# A nanobody against a phage-associated protein, replacement by replacement

Our target is a phage-associated protein, or possibly one domain of it: MTLFVKYEDLDERIAEVRYHRVEGTTSTVCTVILHSGFVVVGHSAALNSEAFVAETGHELAYQDALQNLLALEAYRIKENAHDAQQKES

Our starting nanobody is: EVQLVESGGGLVQPGGSLRLSCAASGRTDYVLQMGWYRQAPGKGRELVAGILAKGDDTGYADSVKGRFTISRDNAKNTLYLQMNSLRPEDTAVYYCAFLSLDFPGSRPRLYDYWGQGTLVTVSS

A model of the two together, with the target as the first chain:
Amino acid sequence: MTLFVKYEDLDERIAEVRYHRVEGTTSTVCTVILHSGFVVVGHSAALNSEAFVAETGHELAYQDALQNLLALEAYRIKENAHDAQQKES
Amino acid sequence: EVQLVESGGGLVQPGGSLRLSCAASGRTDYVLQMGWYRQAPGKGRELVAGILAKGDDTGYADSVKGRFTISRDNAKNTLYLQMNSLRPEDTAVYYCAFLSLDFPGSRPRLYDYWGQGTLVTVSS
Repeated sequence: MTLFVKYEDLDERIAEVRYHRVEGTTSTVCTVILHSGFVVVGHSAALNSEAFVAETGHELAYQDALQNLLALEAYRIKENAHDAQQKES
Repeated sequence: EVQLVESGGGLVQPGGSLRLSCAASGRTDYVLQMGWYRQAPGKGRELVAGILAKGDDTGYADSVKGRFTISRDNAKNTLYLQMNSLRPEDTAVYYCAFLSLDFPGSRPRLYDYWGQGTLVTVSS
């Protein structure tokens, strides 16, 4: 554990990853389901149908989902630190 | 594969300033989080400042809050650390690190890349 947000705990929390391509579009939705039952969603899209690559769509949608989860983890860390400081006083 | 090269370290007097740079190259489009770490002699490596790739949320160690500022330039793929009001206890080797996704088969994995470090010495 050497980074701003504890990433090793994050990976262990993921139970399942699902993908859905929105038919007729270049959009891919990624659903990340945690062991707790919490759900985070990510999305990717290509500029047009000629730029669309299905594998890249999955990778970018998963990245988006993890970025959203990291923002929530950052929120949790900051709120926990704040709460701990108030209890000490 | 991400390659990181730090620069900007050196010798500075207490109260002085330095700006560290971390030039990134390679596959940077799956980066999730970036940060600066430091290791003083006889101590473990500690987080100094971090920034999320999306939304630019930042975090700082209490010992540097208000004195150090992390920032980045996406066009140049460069991460910065502005260090002001430097103290002798800030003396350390400073490392940049990027947290990135890696796709080894069916389940993505998280991987961190590190630079070789740049020495900052704060002394009279």

The site joins the target's N-terminal segment to a helical face running roughly from Glu59 to Lys78. That face offers hydrophobic side chains, including Tyr62, Leu66 and Leu70, among polar and charged ones. We number each chain sequentially, without an antibody scheme.

The structures and binding effects we discuss may be plausible, but all are computed and none is measured. We compare each mutant with the best design so far, the incumbent, and discard it unless it takes over.

## Q33M, L52W, G59K and L101I

With Q33M, L52W, G59K and L101I, the nanobody is predicted to bind worse. No reliable pose emerges, so we can only reason from the old contacts. In CDR1, methionine cannot reproduce Gln33's side-chain hydrogen bond to the backbone of target Val5. In CDR2, tryptophan may be too large for Leu52's place against target Phe4 and Leu70.

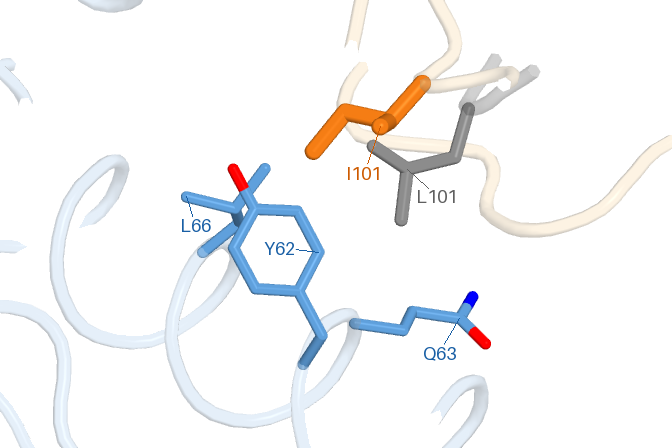
L101I overlaid on the incumbent's pose near target Tyr62, Gln63 and Leu66, with the old side chain gray, the new one orange and target residues blue. Dashes in these pictures mark polar contacts in a single prediction; the text follows the consensus of the predictions, so the two can differ.

## L32S, Q33Y, L52D and K54F

Combine L32S, Q33Y, L52D and K54F, and the modelled interaction gets much weaker. The binding geometry is uncertain, but we have exchanged two leucines that cover target Leu70 for polar residues. We have also removed the charge that pairs binder Lys54 with target Asp64. Either could be costly.

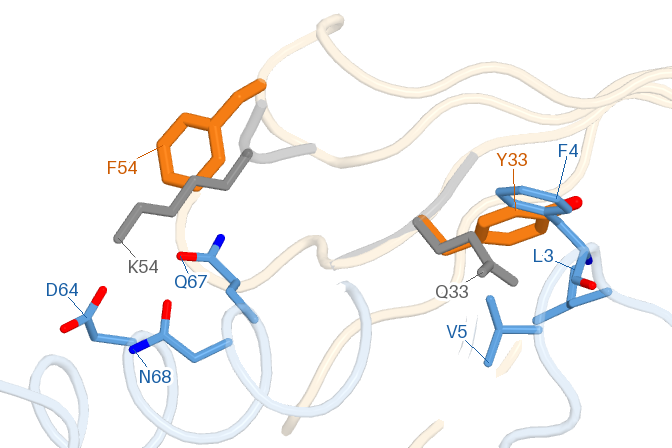
Q33Y and K54F overlaid on the incumbent's pose, with target Phe4, Val5, Asp64 and Gln67.

## L32F and D112S

L32F with D112S leaves predicted binding about the same. The phenylalanine keeps leucine's contacts with target Leu66, Gln67 and Leu70 and adds Gln63. In CDR3, Ser112 hydrogen-bonds to target Glu8, whereas aspartate bonded to Tyr7. Elsewhere, binder Lys54 loses its salt bridge and Thr58 its backbone hydrogen bond, so gains and losses may cancel. The starting design stays.

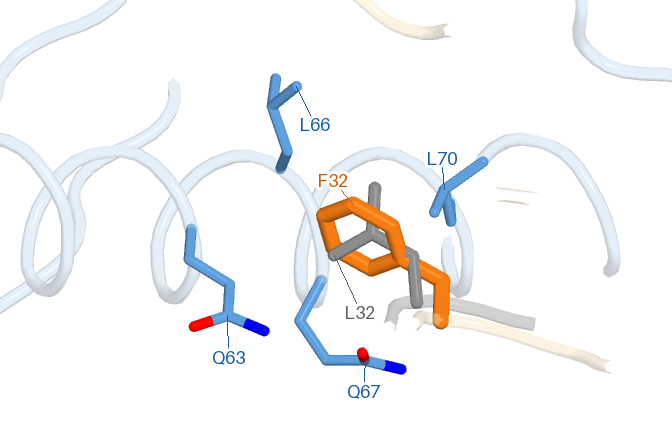
L32F beside target Gln63, Leu66, Gln67 and Leu70.

## Q33Y, G59W, F103I and R107W

Q33Y, G59W, F103I and R107W together are predicted to impair binding severely. We have no trustworthy complex to inspect. Large rings replace binder Gln33 and Gly59, both near target Phe4, so crowding is one possibility. Isoleucine also removes the ring that CDR3 rests against target Glu59.

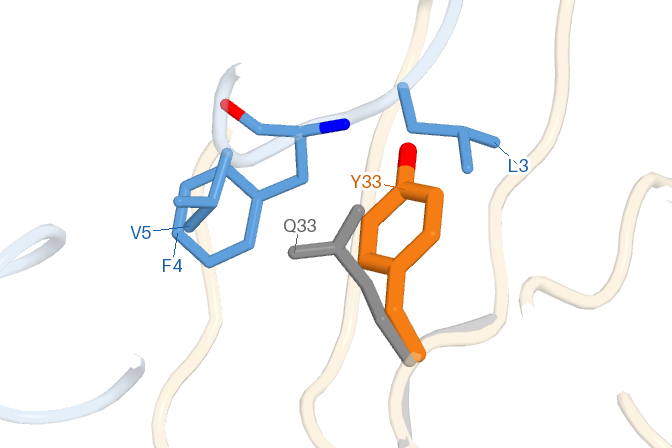
Q33Y overlaid on the incumbent's pose beside target Leu3, Phe4 and Val5.

## A53V and L110T

The mutant carrying A53V and L110T comes out ahead in the prediction. Binder Leu110 lay against target Tyr7; threonine instead meets Asp11, hydrogen-bonding through both backbone and side chain. A small hydroxyl-bearing residue is a natural partner for a carboxylate. Val53 only grazes target Gln67, but its neighbour Lys54 gains a hydrogen bond to target Asn68. Either replacement could be responsible, and we carry both forward.

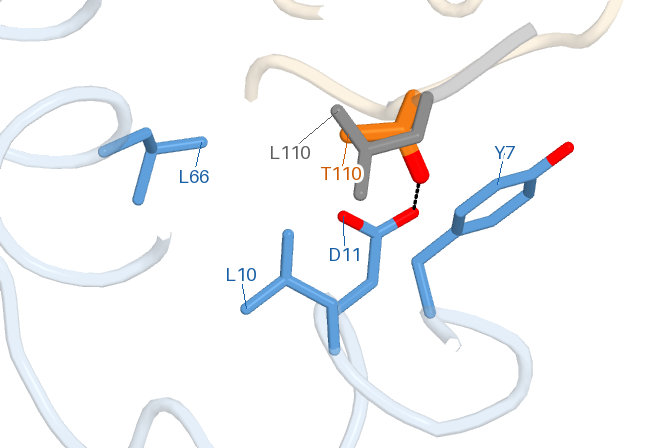
L110T among target Tyr7, Leu10, Asp11 and Leu66.

## T110N and D112N

T110N with D112N is expected to reduce affinity. Asn110 still hydrogen-bonds to target Asp11, but lacks threonine's backbone bond and close fit. Asn112 remains against target Tyr7 without the hydrogen bond aspartate made. Being polar, it seems, is not enough here; geometry probably matters too.

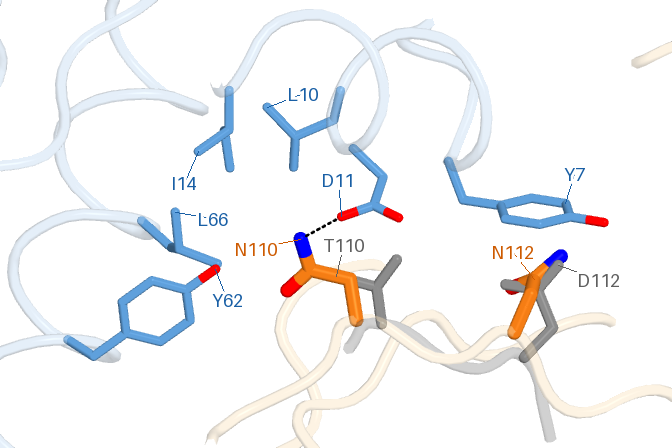
T110N and D112N with target Tyr7, Leu10 and Asp11.

## Q33R, V53Q, L99I and L101Y

For Q33R, V53Q, L99I and L101Y, the prediction is much worse binding. The nanobody cannot be placed with confidence. Arginine brings a long, charged chain to where Gln33 bonds with the target backbone. Tyrosine may overfill the space binder Leu101 occupies against target Tyr62, Gln63 and Leu66.

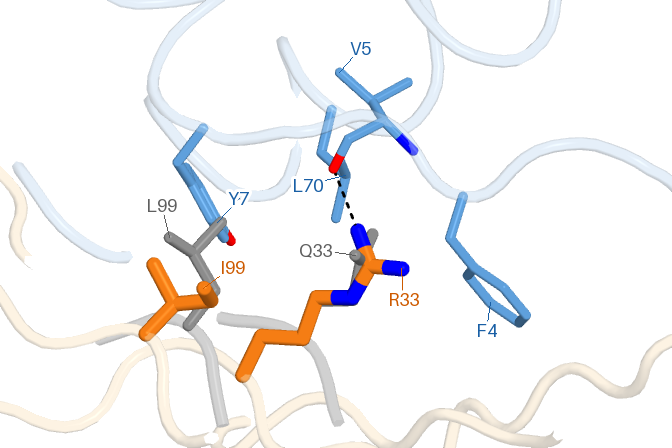
Q33R and L99I near target Phe4, Val5, Tyr7 and Leu70.

## V31T, D57I, S100A and L101I

V31T, D57I, S100A and L101I are jointly predicted to improve binding. Where valine brushed the helix, Thr31 makes a backbone hydrogen bond to target Gln63. Ile101 keeps leucine's partners, and binder Phe103 now reaches target Tyr62. Ile57 gives up a salt bridge to target Lys78 for light contact around Ala71 and Ala74, while position 100 stays out of contact.

A better fit along the helix may outweigh the lost charge pair. All four enter the incumbent, including L101I, which we first met in a losing combination.

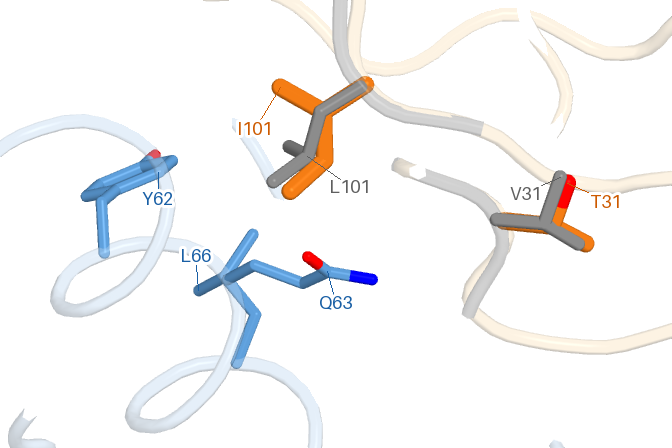
L101I and V31T against target Tyr62, Gln63 and Leu66.

## D29F and L99A

With D29F and L99A, the modelled interaction gets weaker. Binder Asp29 had a backbone hydrogen bond to target Gln63, and phenylalanine finds no lasting partner. Ala99 touches target Tyr7, where leucine skimmed Leu3 and Leu70. Binder Arg109 also loses a salt bridge to target Asp11. The lost polar contacts might explain the decline.

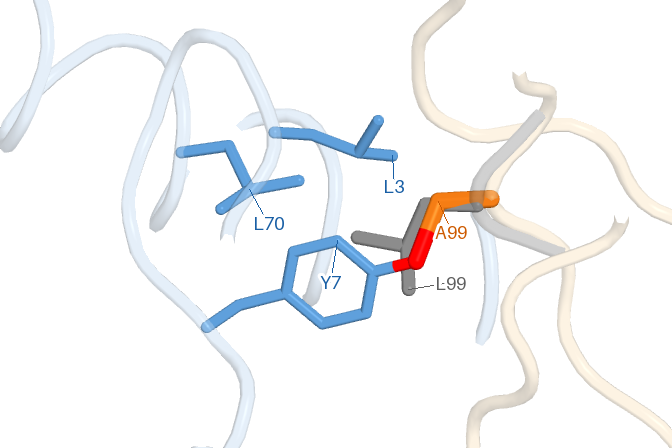
L99A with target Leu3, Tyr7 and Leu70.

## Y30F, T31V, Q33M and G59E

Y30F, T31V, Q33M and G59E put the mutant behind in the prediction. Phe30 lacks the hydroxyl for bonding to target Glu59, Val31 loses the backbone bond to Gln63, and Met33 loses the bond to Val5. Methionine does reach target Tyr7 and Leu70, and the new glutamate touches Phe4 and Lys78. Added packing apparently fails to repay CDR1's hydrogen bonds.

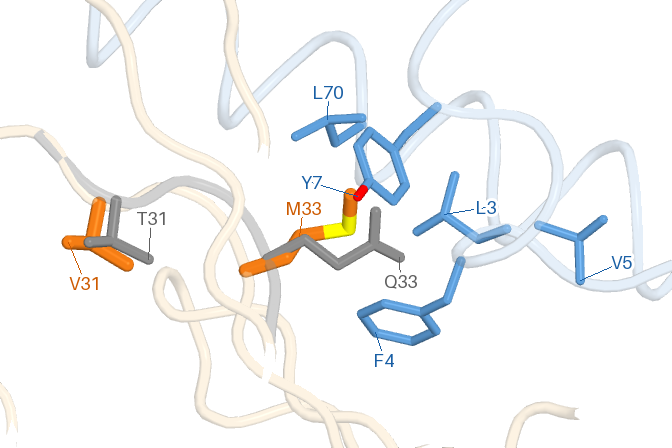
Q33M and T31V, with target Leu3, Phe4, Val5, Tyr7 and Leu70.

## T58D, L99Y, R109I and D112G

T58D, L99Y, R109I and D112G are expected to reduce affinity sharply. Asp58 loses threonine's backbone hydrogen bond to target Lys78, and Ile109 cannot keep arginine's salt bridge to Asp11. Tyr99 settles against target Tyr7, but binder Phe103 leaves Tyr62. Position 112 has no stable contact before or after, so the other replacements are easier to suspect.

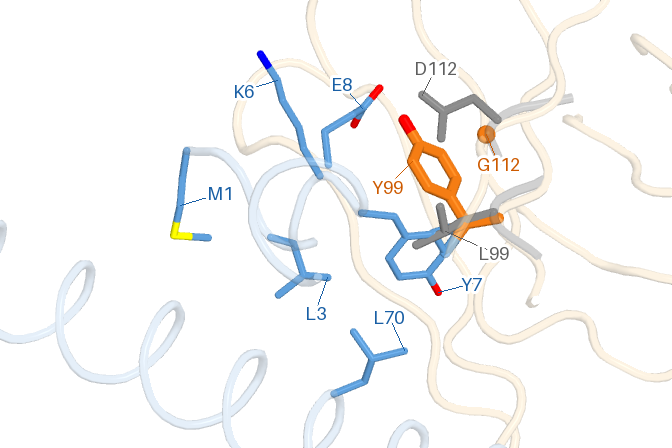
L99Y and D112G near target Leu3, Tyr7, Glu8 and Leu70.

## D29F, D56G, L99A and P104T

With D29F, D56G, L99A and P104T, the nanobody is predicted to bind better, and all four are carried forward. Ala99 now nestles against target Met1 and Leu3, perhaps because a small side chain leaves room for the N-terminus. As before, binder position 29 loses its bond to Gln63, and Arg109 its bridge to Asp11.

Remember that D29F and L99A alone fell behind. Adding D56G and P104T reverses that, yet neither position holds on to the target. The contacts do not explain this, though altered loop flexibility might.

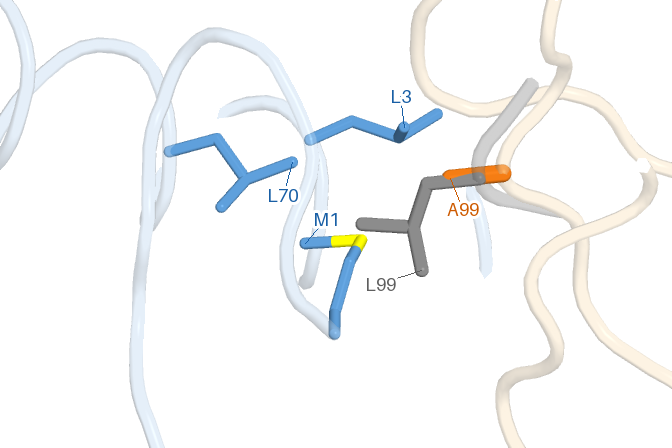
L99A beside target Met1, Leu3 and Leu70.

## Y30E, L32W, F98I and T110R

Y30E, L32W, F98I and T110R leave the mutant far behind in the prediction. Without a dependable pose, we turn to chemistry. The new glutamate would face target Glu59, like charge against like. Tryptophan may crowd target Leu66 and Leu70, and arginine, though opposite in charge to target Asp11, may not reproduce threonine's compact fit.

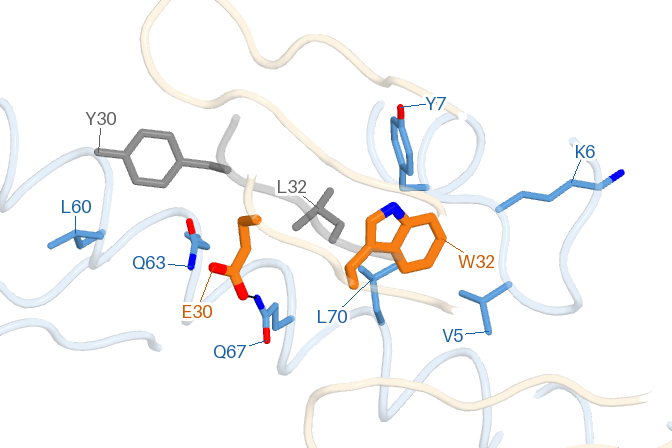
L32W and Y30E with target Leu60, Gln63, Gln67 and Leu70.

## Y30R and Q33A

Y30R paired with Q33A is predicted to impair binding. Arginine looks reasonable: it forms a salt bridge with target Glu59 and retains contact with Leu60 and Gln63. Alanine, however, loses everything Gln33 supplied, both the packing against target Leu3 and Phe4 and the hydrogen bonds to the backbone of Phe4 and Val5. That is the likelier cause, although neither replacement is tested alone.

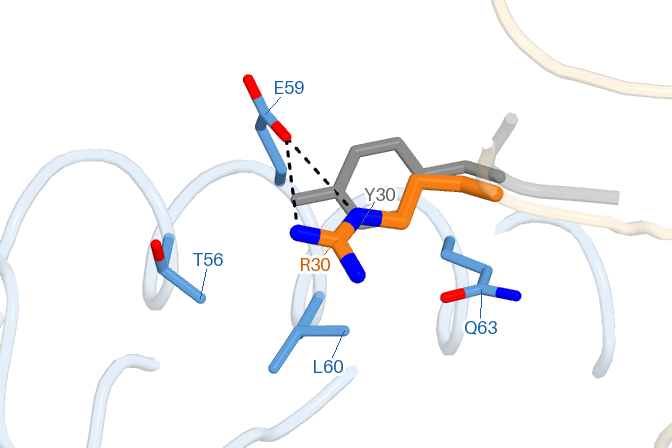
Y30R among target Thr56, Glu59, Leu60 and Gln63.

## F103R and P108M

Make F103R and P108M, and the modelled interaction becomes far weaker. Arg103 gains salt bridges to target Glu55 and Glu59 but abandons Tyr62. Met108 still touches Tyr62 and adds Glu59, while binder Thr110 loses its backbone bond to Asp11. Exposed salt bridges often contribute little, and here they may cost us both aromatic packing and proline's restraint on CDR3.

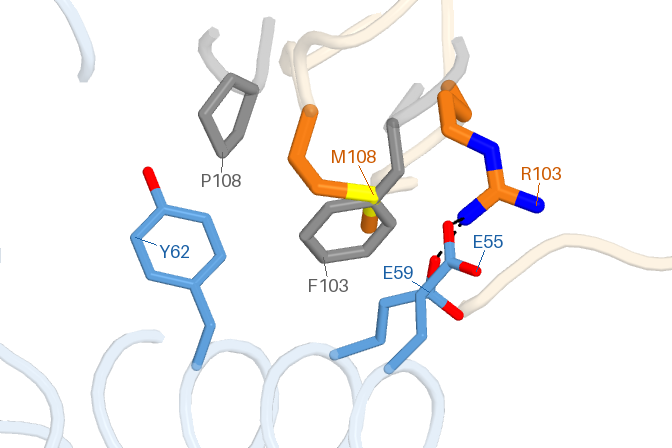
F103R and P108M facing target Glu55, Glu59 and Tyr62.

## Y30D, L52I, P108L and T110N

The Y30D, L52I, P108L and T110N mutant is predicted to bind much worse. Its placement is unresolved. Again we put an acid opposite target Glu59 and remove the CDR3 proline. Isoleucine also branches closer to the backbone than leucine, which could disturb the fit against target Phe4, Val5 and Leu70.

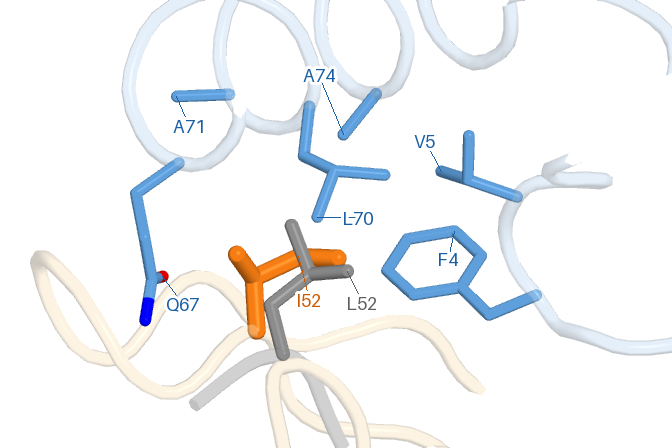
L52I near target Phe4, Val5, Leu70 and Ala74.

## L32V, G50F, I51L and R107I

L32V, G50F, I51L and R107I bring a large drop in expected affinity. The shorter Val32 leaves target Leu66 and Leu70 for Tyr7, Gln63 and Gln67. Phe50 contacts target Phe4, but binder Leu52 loses that same partner, suggesting that the new ring displaces it. Leu51 and Ile107 make no persistent contact.

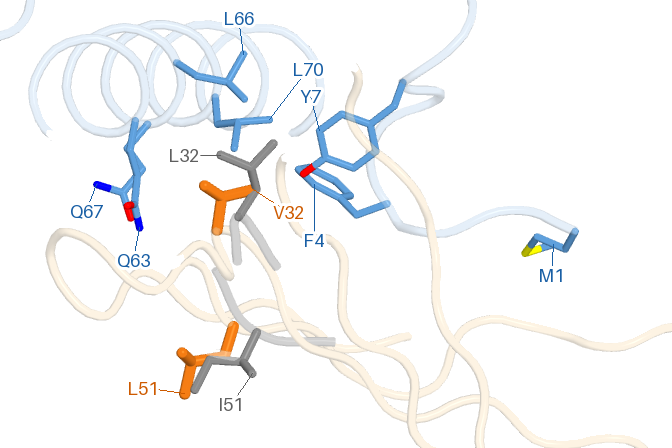
L32V and I51L, with target Phe4, Tyr7, Leu66 and Leu70.

## A99L, I101L, R109S and T110Y

With A99L, I101L, R109S and T110Y, the mutant comes out well behind in the prediction. Leu99 loses alanine's contacts with target Met1 and Leu3, and Ser109 drops the salt bridge arginine now makes with Glu12. Tyr110 trades the hydrogen bonds to Asp11 for contact with Tyr7. Leu101 keeps the same partners, so we suspect mainly the other three.

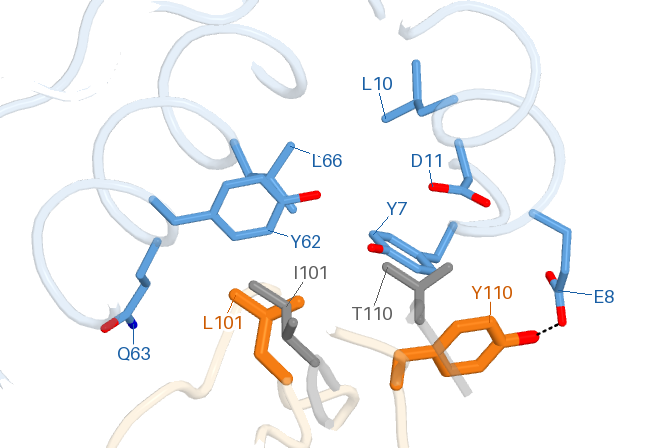
T110Y and I101L with target Tyr7, Asp11, Tyr62 and Leu66.

## Y30F, K54P, T58V and F103Y

Y30F, K54P, T58V and F103Y make the modelled interaction much weaker. The pose shifts. Phe30 loses the hydrogen bond to target Glu59, Pro54 the links to Asp64 and Asn68, and Val58 the backbone bond to Lys78. Tyr103 bonds to Gln63 but leaves Tyr62, and binder Leu32 and Leu52 both come off target Leu70. New bonds from binder Arg107 to target Asp11 apparently cannot compensate.

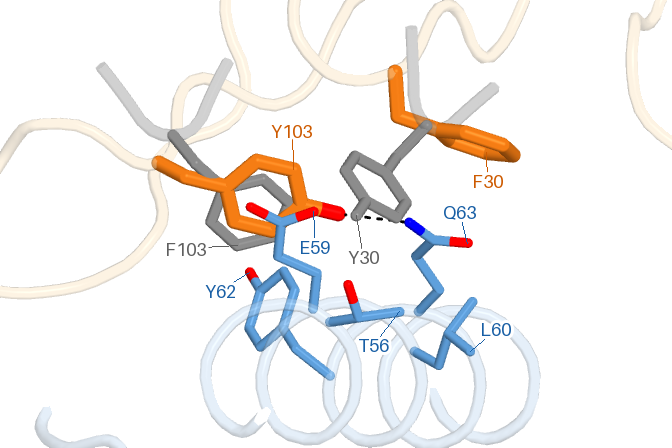
Y30F and F103Y near target Glu59, Leu60, Tyr62 and Gln63.

## What this target wants

Our best design carries D29F, V31T, A53V, D56G, D57I, L99A, S100A, L101I, P104T and L110T. It has a confidently modelled interface and is predicted to bind far better than the start.

Its sequence is: EVQLVESGGGLVQPGGSLRLSCAASGRTFYTLQMGWYRQAPGKGRELVAGILVKGGITGYADSVKGRFTISRDNAKNTLYLQMNSLRPEDTAVYYCAFAAIDFTGSRPRTYDYWGQGTLVTVSS

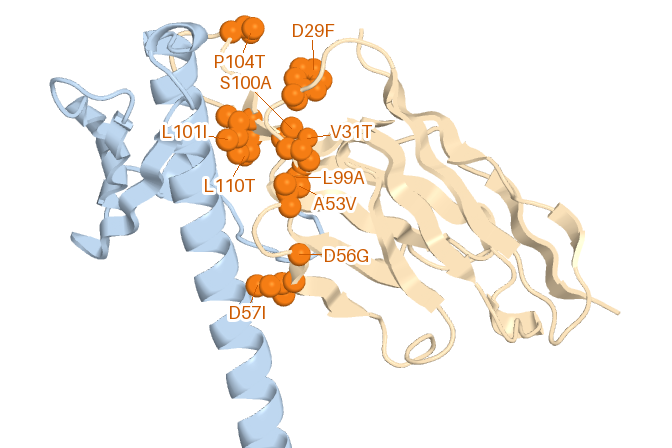
The final complex, with the target pale blue, the binder pale orange and side chains that differ from the start as orange spheres.

Because replacements came in groups, our lessons are inferences. Along the target's helix, the predictions favor medium-sized hydrophobic residues: binder Leu32 and Leu52 over Leu70, and Ile101 against Tyr62, Gln63 and Leu66. They favor Phe103 and Pro108 beside target Tyr62. Around this core, they favor binder Tyr30 bonding to Glu59, positively charged Lys54 meeting Asp64 and Asn68, and backbone bonds from Thr31 to Gln63 and Thr58 to Lys78.

Near the target's N-terminus, they favor binder Gln33 bonding to the backbone, a compact hydroxyl-bearing Thr110 at Asp11 and, in the final context, a small Ala99. Framework residues Tyr37, Leu47 and Trp114 help cover target Leu3 and Phe4.

They disfavor acids opposite target Glu59, added bulk around Phe4, and giving up well-placed hydrogen bonds or aromatic packing for a new contact elsewhere.